The target was the quinol monooxygenase YgiN from Bacteroidota.

Target sequence: MPINLTVVFKSKPEHIEDVRAMLLNLVEKSREEKACLQYDLHHGTKNPEIFIFHEIWESQEGLDLHDQQPYIKKLVAEIPALIQEPAAIYHTELLNL

Starting nanobody (VHH) sequence: EVQLVESGGGLVQPGGSLRLSCAASGFELSMFYMYWVRQAPGKGLEWVSEIGSLYGSTKYPDSVKGRFTISRDNAKNTLYLQMNSLRPEDTAVYYCAKADVYSGYDGLEYRGQGTLVTVSS

Computed backbone of the complex, before any changes:
């Protein structure tokens, strides 16, 4: 069963451009994974510290492999200094078909 | 100040269960890969569990897969290890550990004092 996620990062104001660049690199690499069905990054227009991913993964196994990628581990090591709070992750299902 | 305090160890018979706890302070558990590792008498450190930061994926070596379960409670900033079907070979000091892989460290730089688990009849 596909896994639908919404992930929210809240950048520190002084690090918005650093976070933007880091998260865009994540989009590029994540979309190369075969299990990645959707990986879209949105930037807050009225809230510039806010970055939102909409992700769909083919399976739990695919998401687990994603979570273990070297570039995700690098992100996790670097991003705490750049954000205001831990990333919020929501597991969802689509209501409107 | 990063601190990790393990608890919940003890003496248990083979086939028994224990739940270990690791109270963290000075950082948010959910921002890092977290580990349980163990050291049996006269042996080196052995990794026994990993929980991912961003998506919360879990990994286990074959020696404990199906018997051990890592989890965390972000509100309490506490990591857990549920150990079932314990065997004498599981006798060890158990440590929780925080990963810091970016700066060239092996990711086990920060760990607590450990909690002793003894599995014996």
């Amino acid at each position: 069963m596909p896994i639908n996620l919404t992930v929210v990062f809240k950048s520190k104001p002084e690090h918005i451009e650093d976070v933007r660049a880091m998260l865009l690199n994540l989009v590029e690499k994540s979309r190369e994974e075969k299990a990645c069905l959707q990986y879209d990054l949105h930037h807050g227009t009225k809230n510039p510290e806010i970055f939102i991913f909409h992700e769909i993964w083919e399976s739990q196994e695919g998401l687990d492999l994603h979570d273990q990628q070297p570039y995700i581990k690098k992100l996790v090591a670097e991003i705490p200094a750049l954000i205001q709070e831990p990333a919020a992750i929501y597991h969802t299902e689509l209501l409107n078909l | 100040e990063v601190q990790l305090v393990e608890s919940g160890g003890g003496l248990v018979q083979p086939g028994g269960s224990l739940r270990l706890s690791c109270a963290a302070s000075g950082f948010e558990l959910s921002m890092f890969y977290m580990y349980w590792v163990r050291q049996a008498p006269g042996k080196g450190l052995e990794w026994v569990s990993e929980i991912g930061s961003l998506y919360g994926s879990t990994k286990y070596p074959d020696s404990v897969k199906g018997r051990f379960t890592i989890s965390r409670d972000n509100a309490k900033n506490t990591l857990y290890l549920q150990m079932n079907s314990l065997r004498p070979e599981d006798t060890a000091v158990y440590y929780c550990a925080k990963a810091d892989v970016y700066s060239g460290y092996d990711g086990l730089e920060y760990r607590g004092q450990g909690t002793l688990v003894t599995v014996s009849s």

All structures and binding effects described here were predicted by a model, and none was measured experimentally.

## Mutant 1

The nanobody received the replacements M31V, G52H and S53F. Its M31 had rested against target P80, I83 and P86, while G52 grazed target D67 and S53 met target V76. The combination was predicted to diminish binding sharply. No reliable complex emerged, possibly because two adjacent rings crowded the binder's CDR2 loop.

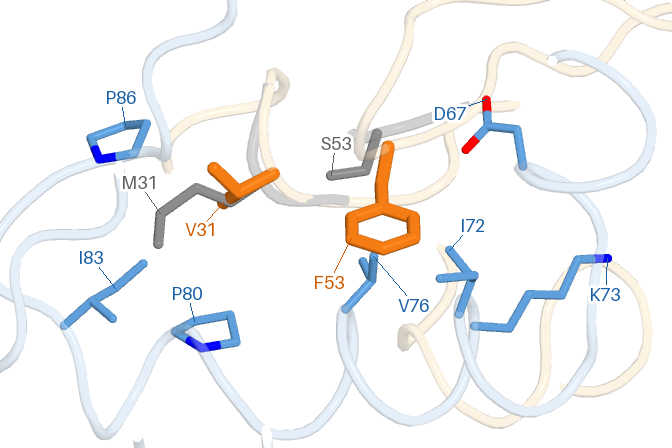
M31V and S53F are overlaid on the earlier pose near target D67, V76, P80 and P86, with old side chains gray, new ones orange and target residues blue. Throughout, dashed lines are the polar contacts of just the one model drawn; the description keeps to bonds found in a majority of the models.

## Mutant 2

G52F, S57D and Y102F were made in the starting design. Binder G52 had bordered target D67, S57 had touched target D64 and hydrogen-bonded to D67, and Y102 had contacted target K74. By the model, this mutant was far less likely to bind. Its placement was uncertain, but an aspartate facing two target aspartates may have been repelled.

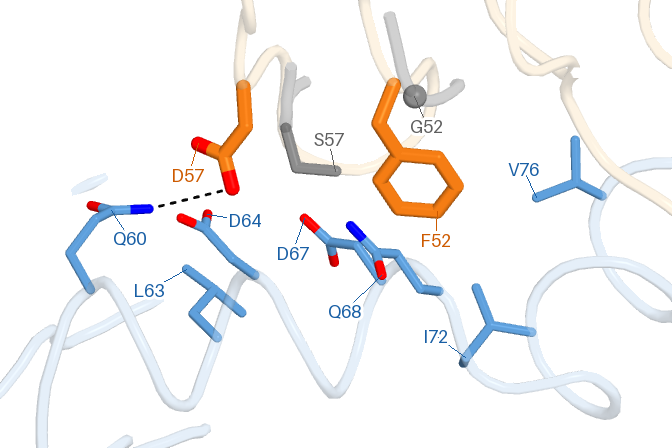
S57D and G52F are shown with target L63, D64, D67 and Q68.

## Mutant 3

Of the binder residues changed by M34L, S53T and S103P, only S53 had made steady contact, with target V76. A large loss of binding was predicted. The mutant could not be positioned with confidence, and the original contacts did not explain so large an effect.

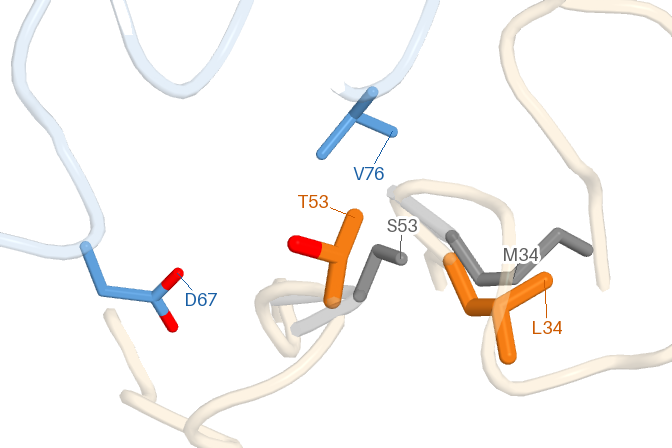
S53T and M34L appear with target D67 and V76.

## Mutant 4

This mutant combined S30N, S57F and Y102N. Binder S30 had brushed target P86, S57 had hydrogen-bonded to target D67, and Y102 had leaned on target K74. The replacements were predicted to diminish binding greatly. No dependable structure resulted, perhaps because phenylalanine put a nonpolar ring where a hydroxyl had suited the acidic surface.

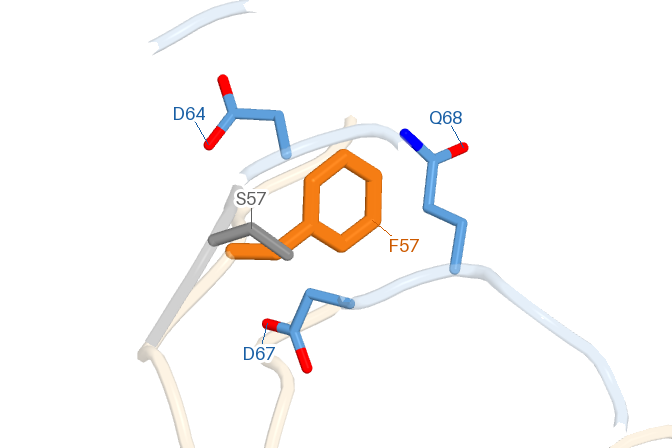
S57F is drawn beside target D64, D67 and Q68.

## Mutant 5

M31L, V101I and Y105F altered the binder's contact with target P80, I83 and P86, a marginal contact with target K73 and A77, and a position with no steady partner, respectively. Binding became much less likely, by the model. The binding geometry was unresolved, leaving no clear reason why such conservative replacements cost so much.

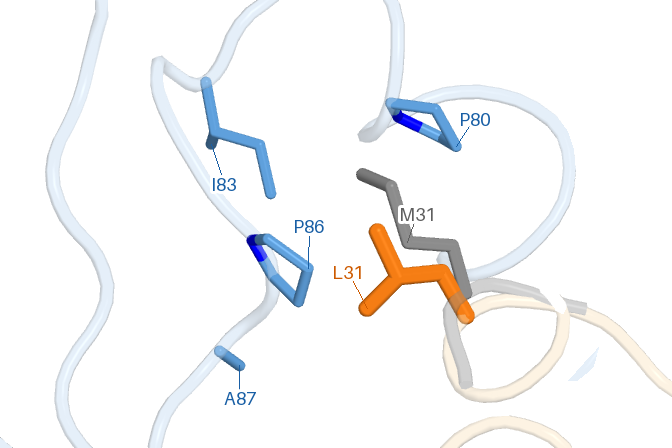
M31L is superimposed on the earlier pose beside target P80, I83 and P86.

## Mutant 6

E50L, S57T and Y102F came next. Binder E50 had formed a salt bridge with target K73, S57 had engaged target D64 and D67, and Y102 had touched target K74. The set was predicted to diminish binding severely, so the starting sequence remained the best design so far. New contacts could not be assigned, although leucine could not have preserved the charge pair, which may have contributed.

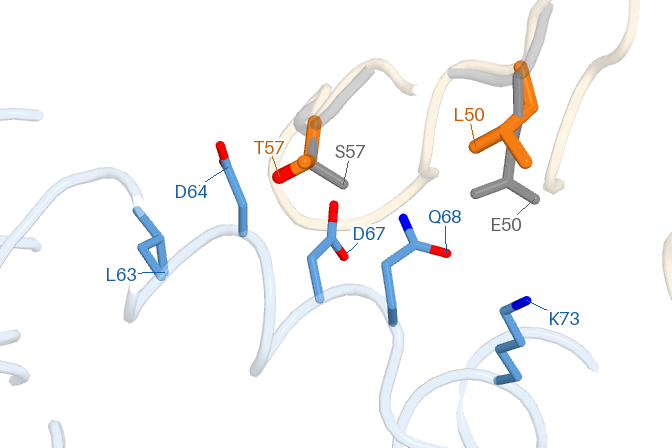
S57T and E50L are laid onto the earlier pose with target D64, D67 and K73.

## Mutant 7

G52S and V101P changed two binder residues in light contact, G52 with target D67 and V101 with target K73 and A77. The pair was predicted to boost binding, and this mutant became the best design so far.

Binder S52 hydrogen-bonded to target D67, and P101 settled against target A77. Elsewhere, binder S57 gained a hydrogen bond to target D64, and M31 reached target E85. Binder Y33 lost its contact with target K73 and its bond to the D67 backbone, while S53 drew away from target V76. A small donor beside the aspartate and a stiffer CDR3 loop could each have helped.

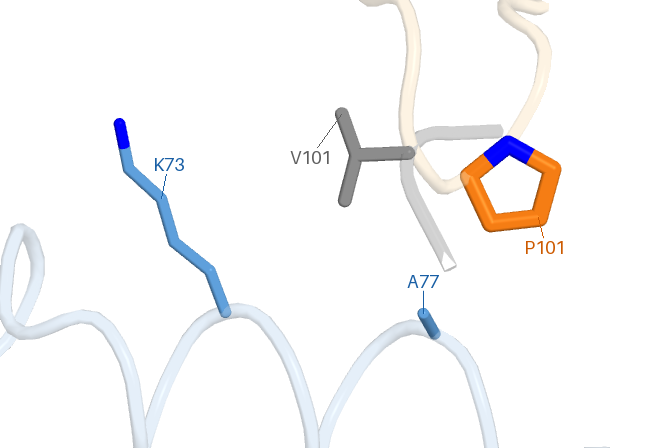
V101P is shown with target K73 and A77.

## Mutant 8

S52Y, Y55S and G56Y were introduced into mutant 7. Binder S52 had hydrogen-bonded to target D67, which G56 skimmed. Binder Y55 had sat among target L5, L63, D67 and I89, hydrogen-bonding to target E55 and H66. The model rated this mutant far less likely to bind. It yielded no trustworthy complex, plausibly because serine left the tyrosine's pocket empty while two new rings crowded the loop.

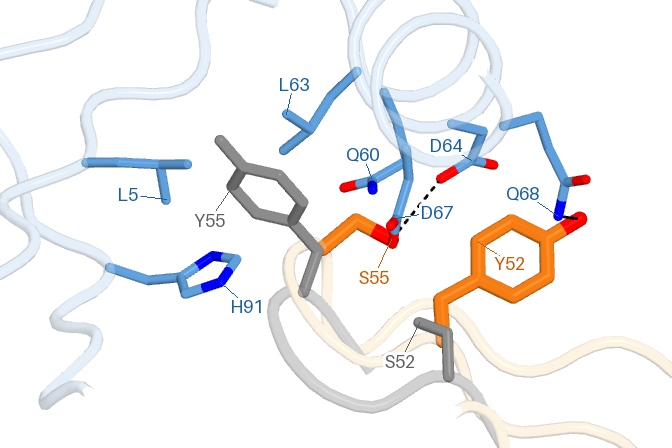
Y55S and S52Y appear with target L5, L63, D64 and D67.

## Mutant 9

S30G, M31F and Y102G were also made in mutant 7. Binder S30 had grazed target P86, and M31 had covered target P80, I83, E85 and P86. Binder Y102 had by then come to touch target A77 and hydrogen-bond to E78. By the model, the mutant was more likely to bind, and all three replacements were carried forward.

Binder F31 and G30 kept their predecessors' partners, whereas G102 only brushed target K73 and A77. An aromatic ring may have fitted the largely nonpolar, proline-containing patch better than methionine, but the contacts alone did not explain the gain.

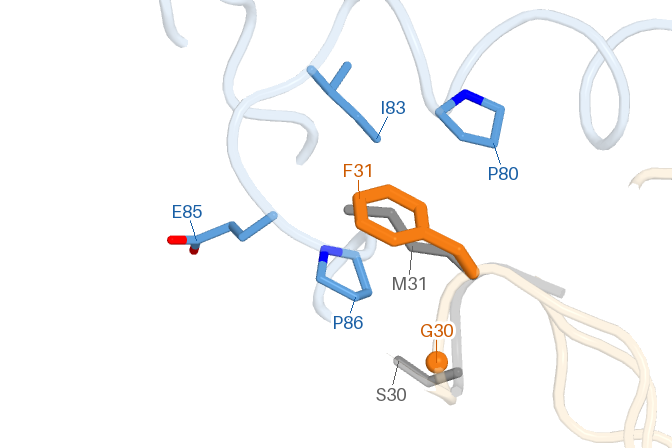
M31F and S30G are drawn with target P80, I83, E85 and P86.

## Mutant 10

Mutant 9 received S53N, G56E and S57R. Binder S53 and G56 had lightly touched target V76 and D67, respectively, and S57 had hydrogen-bonded to target D64 and D67. Binding was predicted to diminish steeply.

Binder N53 lay against target V76, and E56 just reached target I89. Binder R57 contacted target D64 and Q68 and formed a salt bridge with D67. That bridge may have been a poor exchange for serine's compact hydrogen bonds, and E56 may have added unfavorable charge near an acidic surface.

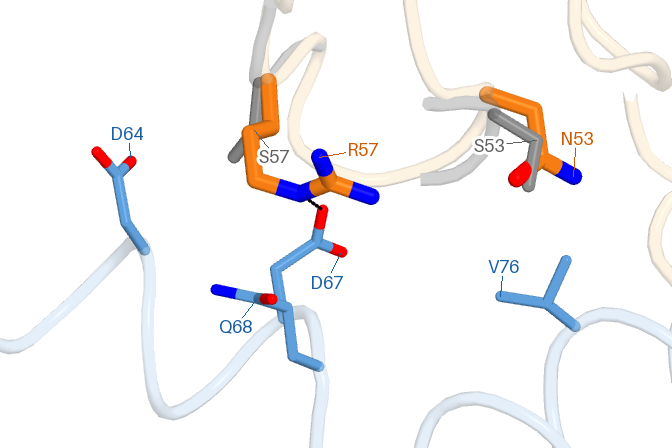
S57R and S53N are shown with target D64, D67, Q68 and V76.

## Mutant 11

F31H, S53W and S57K changed the binder's ring on the target P80–P86 patch, its faint contact with target V76, and its hydrogen-bond donor to target D64 and D67. Relative to mutant 9, the result was much less likely to bind, by the model. Its orientation remained undetermined; a more polar ring, added bulk and the lost hydroxyl were all possible causes.

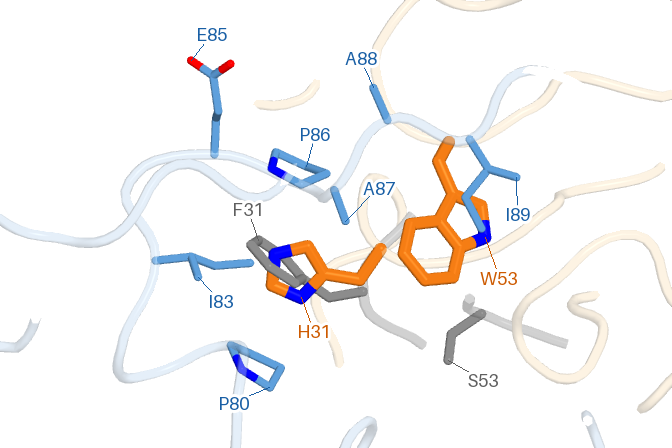
F31H and S53W appear with target P80, I83, P86 and I89.

## Mutant 12

The replacements were F31V, S53M and P101I. Binder F31 had covered the target P80–P86 patch, S53 had skimmed target V76, and P101 had rested on target A77. Together they were predicted to diminish binding strongly. The model found no convincing arrangement, but valine may have been too short to span the patch, and losing proline may have loosened CDR3.

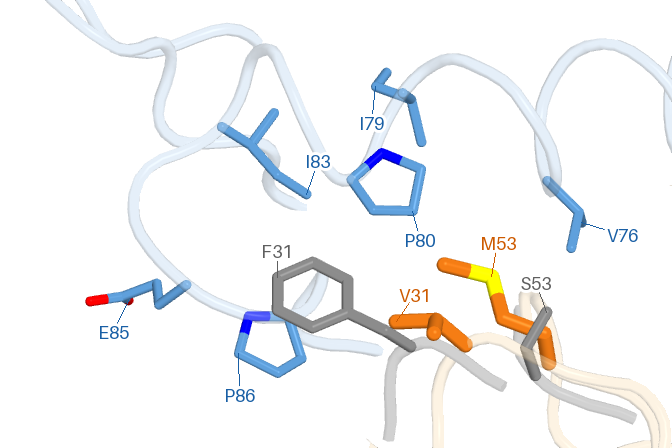
F31V and S53M are drawn with target V76, P80, I83 and P86.

## Mutant 13

S53P, D100A and G104V were added to mutant 9. Binder S53 had made only glancing contact with target V76, and D100 and G104 had no steady partners. A boost in binding was predicted, making this the best design so far.

Binder P53 and L54 both now pressed against target V76, V104 brushed target K73, and A100 made no lasting contact. Binder Y33 lost its packing against target V76, and P101 eased off target A77. Proline may have supplied a compact nonpolar surface while holding CDR2 in a suitable shape, although its effect was not isolated.

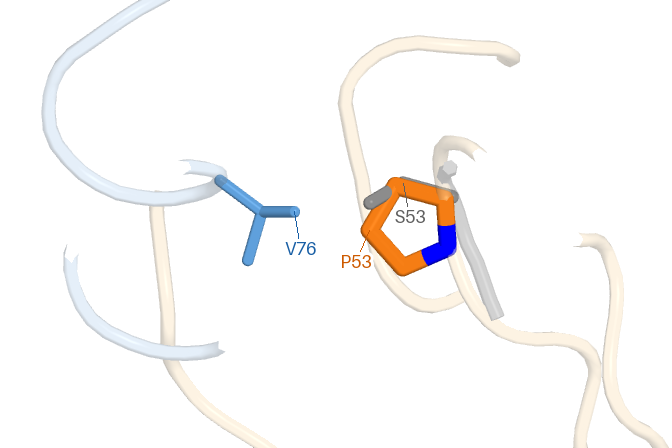
S53P is shown beside target V76.

## Mutant 14

Y55L, P101Y and G102A were made in mutant 13. Binder Y55 had occupied its pocket, hydrogen-bonded to target E55 and H66. Binder P101 had grazed target A77, and G102 had grazed target K73, V76 and A77. By the model, binding was far less likely.

Binder L55 retained only target D67 as a partner, and neither Y101 nor A102 made steady contact. Leucine probably lacked the reach, as well as the hydroxyl, to satisfy this partly polar pocket.

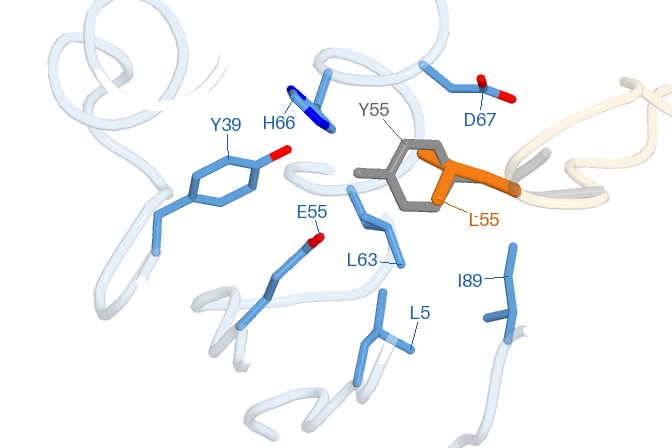
Y55L appears with target L5, E55, L63, H66, D67 and I89.

## Mutant 15

F31M restored the binder's methionine at the target P80–P86 patch, and Y55N replaced the tyrosine bonded to target E55 and H66. The pair was predicted to diminish binding greatly relative to mutant 13. No reliable interface was obtained. Since methionine had been accommodated earlier, the likelier cause was asparagine, which was polar but presumably too short for the pocket.

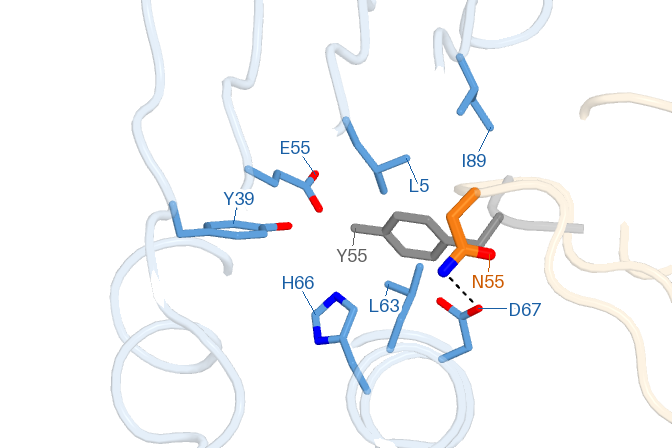
Y55N is drawn with target L5, Y39, E55, L63 and H66.

## Mutant 16

S52G and Y55L removed the binder hydroxyls that had bonded to target D67 and to target E55 and H66, respectively. This mutant was far less likely to bind than mutant 13, by the model. It could not be placed securely, consistent with the weakening of two neighboring CDR2 attachment points.

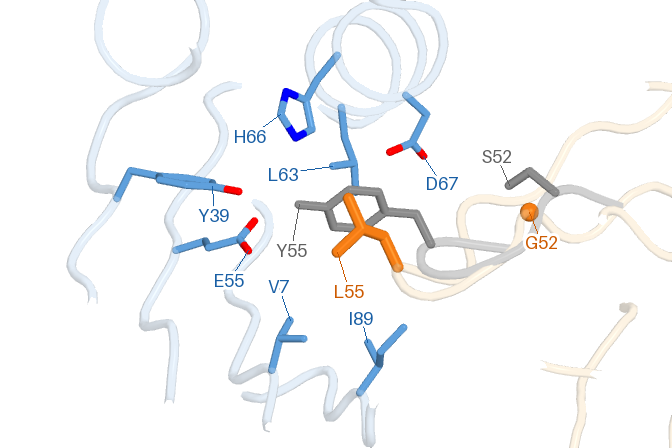
Y55L and S52G are shown with target Y39, E55, H66 and D67.

## What the predictions favored

Mutant 13 was the best design overall and was, by the model, far more likely to bind than the starting nanobody. It carried S30G, M31F, G52S, S53P, D100A, V101P, Y102G and G104V, and its interface was predicted with confidence.

Final sequence: EVQLVESGGGLVQPGGSLRLSCAASGFELGFFYMYWVRQAPGKGLEWVSEISPLYGSTKYPDSVKGRFTISRDNAKNTLYLQMNSLRPEDTAVYYCAKAAPGSVYDGLEYRGQGTLVTVSS

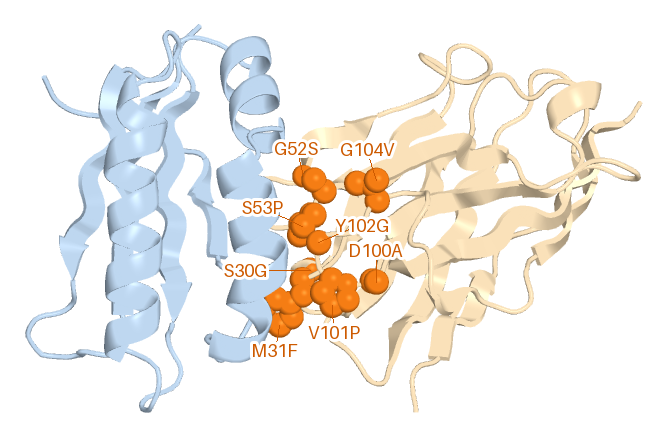
The final complex is shown with the target pale blue, the binder pale orange and the side chains that differ from the start as orange spheres.

The predictions favored an interface carried mainly by CDR2. Binder Y55 supplied a ring for target L5, L63 and I89 and a hydroxyl for target E55 and H66. Small donors at binder S52 and S57 suited the acidic patch at target D64 and D67. Nonpolar binder P53 and L54 covered target V76, with L54 also reaching target F9 and I89. In CDR1, a nonpolar aromatic ring at position 31 suited target P80, I83 and P86, with binder E28 also against P86. CDR3 made little direct contact.

The predictions disfavored mutants that replaced binder Y55 or S57, put rings at position 52, placed large side chains at 53 or 56, or used valine, leucine or histidine at 31. Because every mutant combined replacements, these preferences for single positions remained inferences.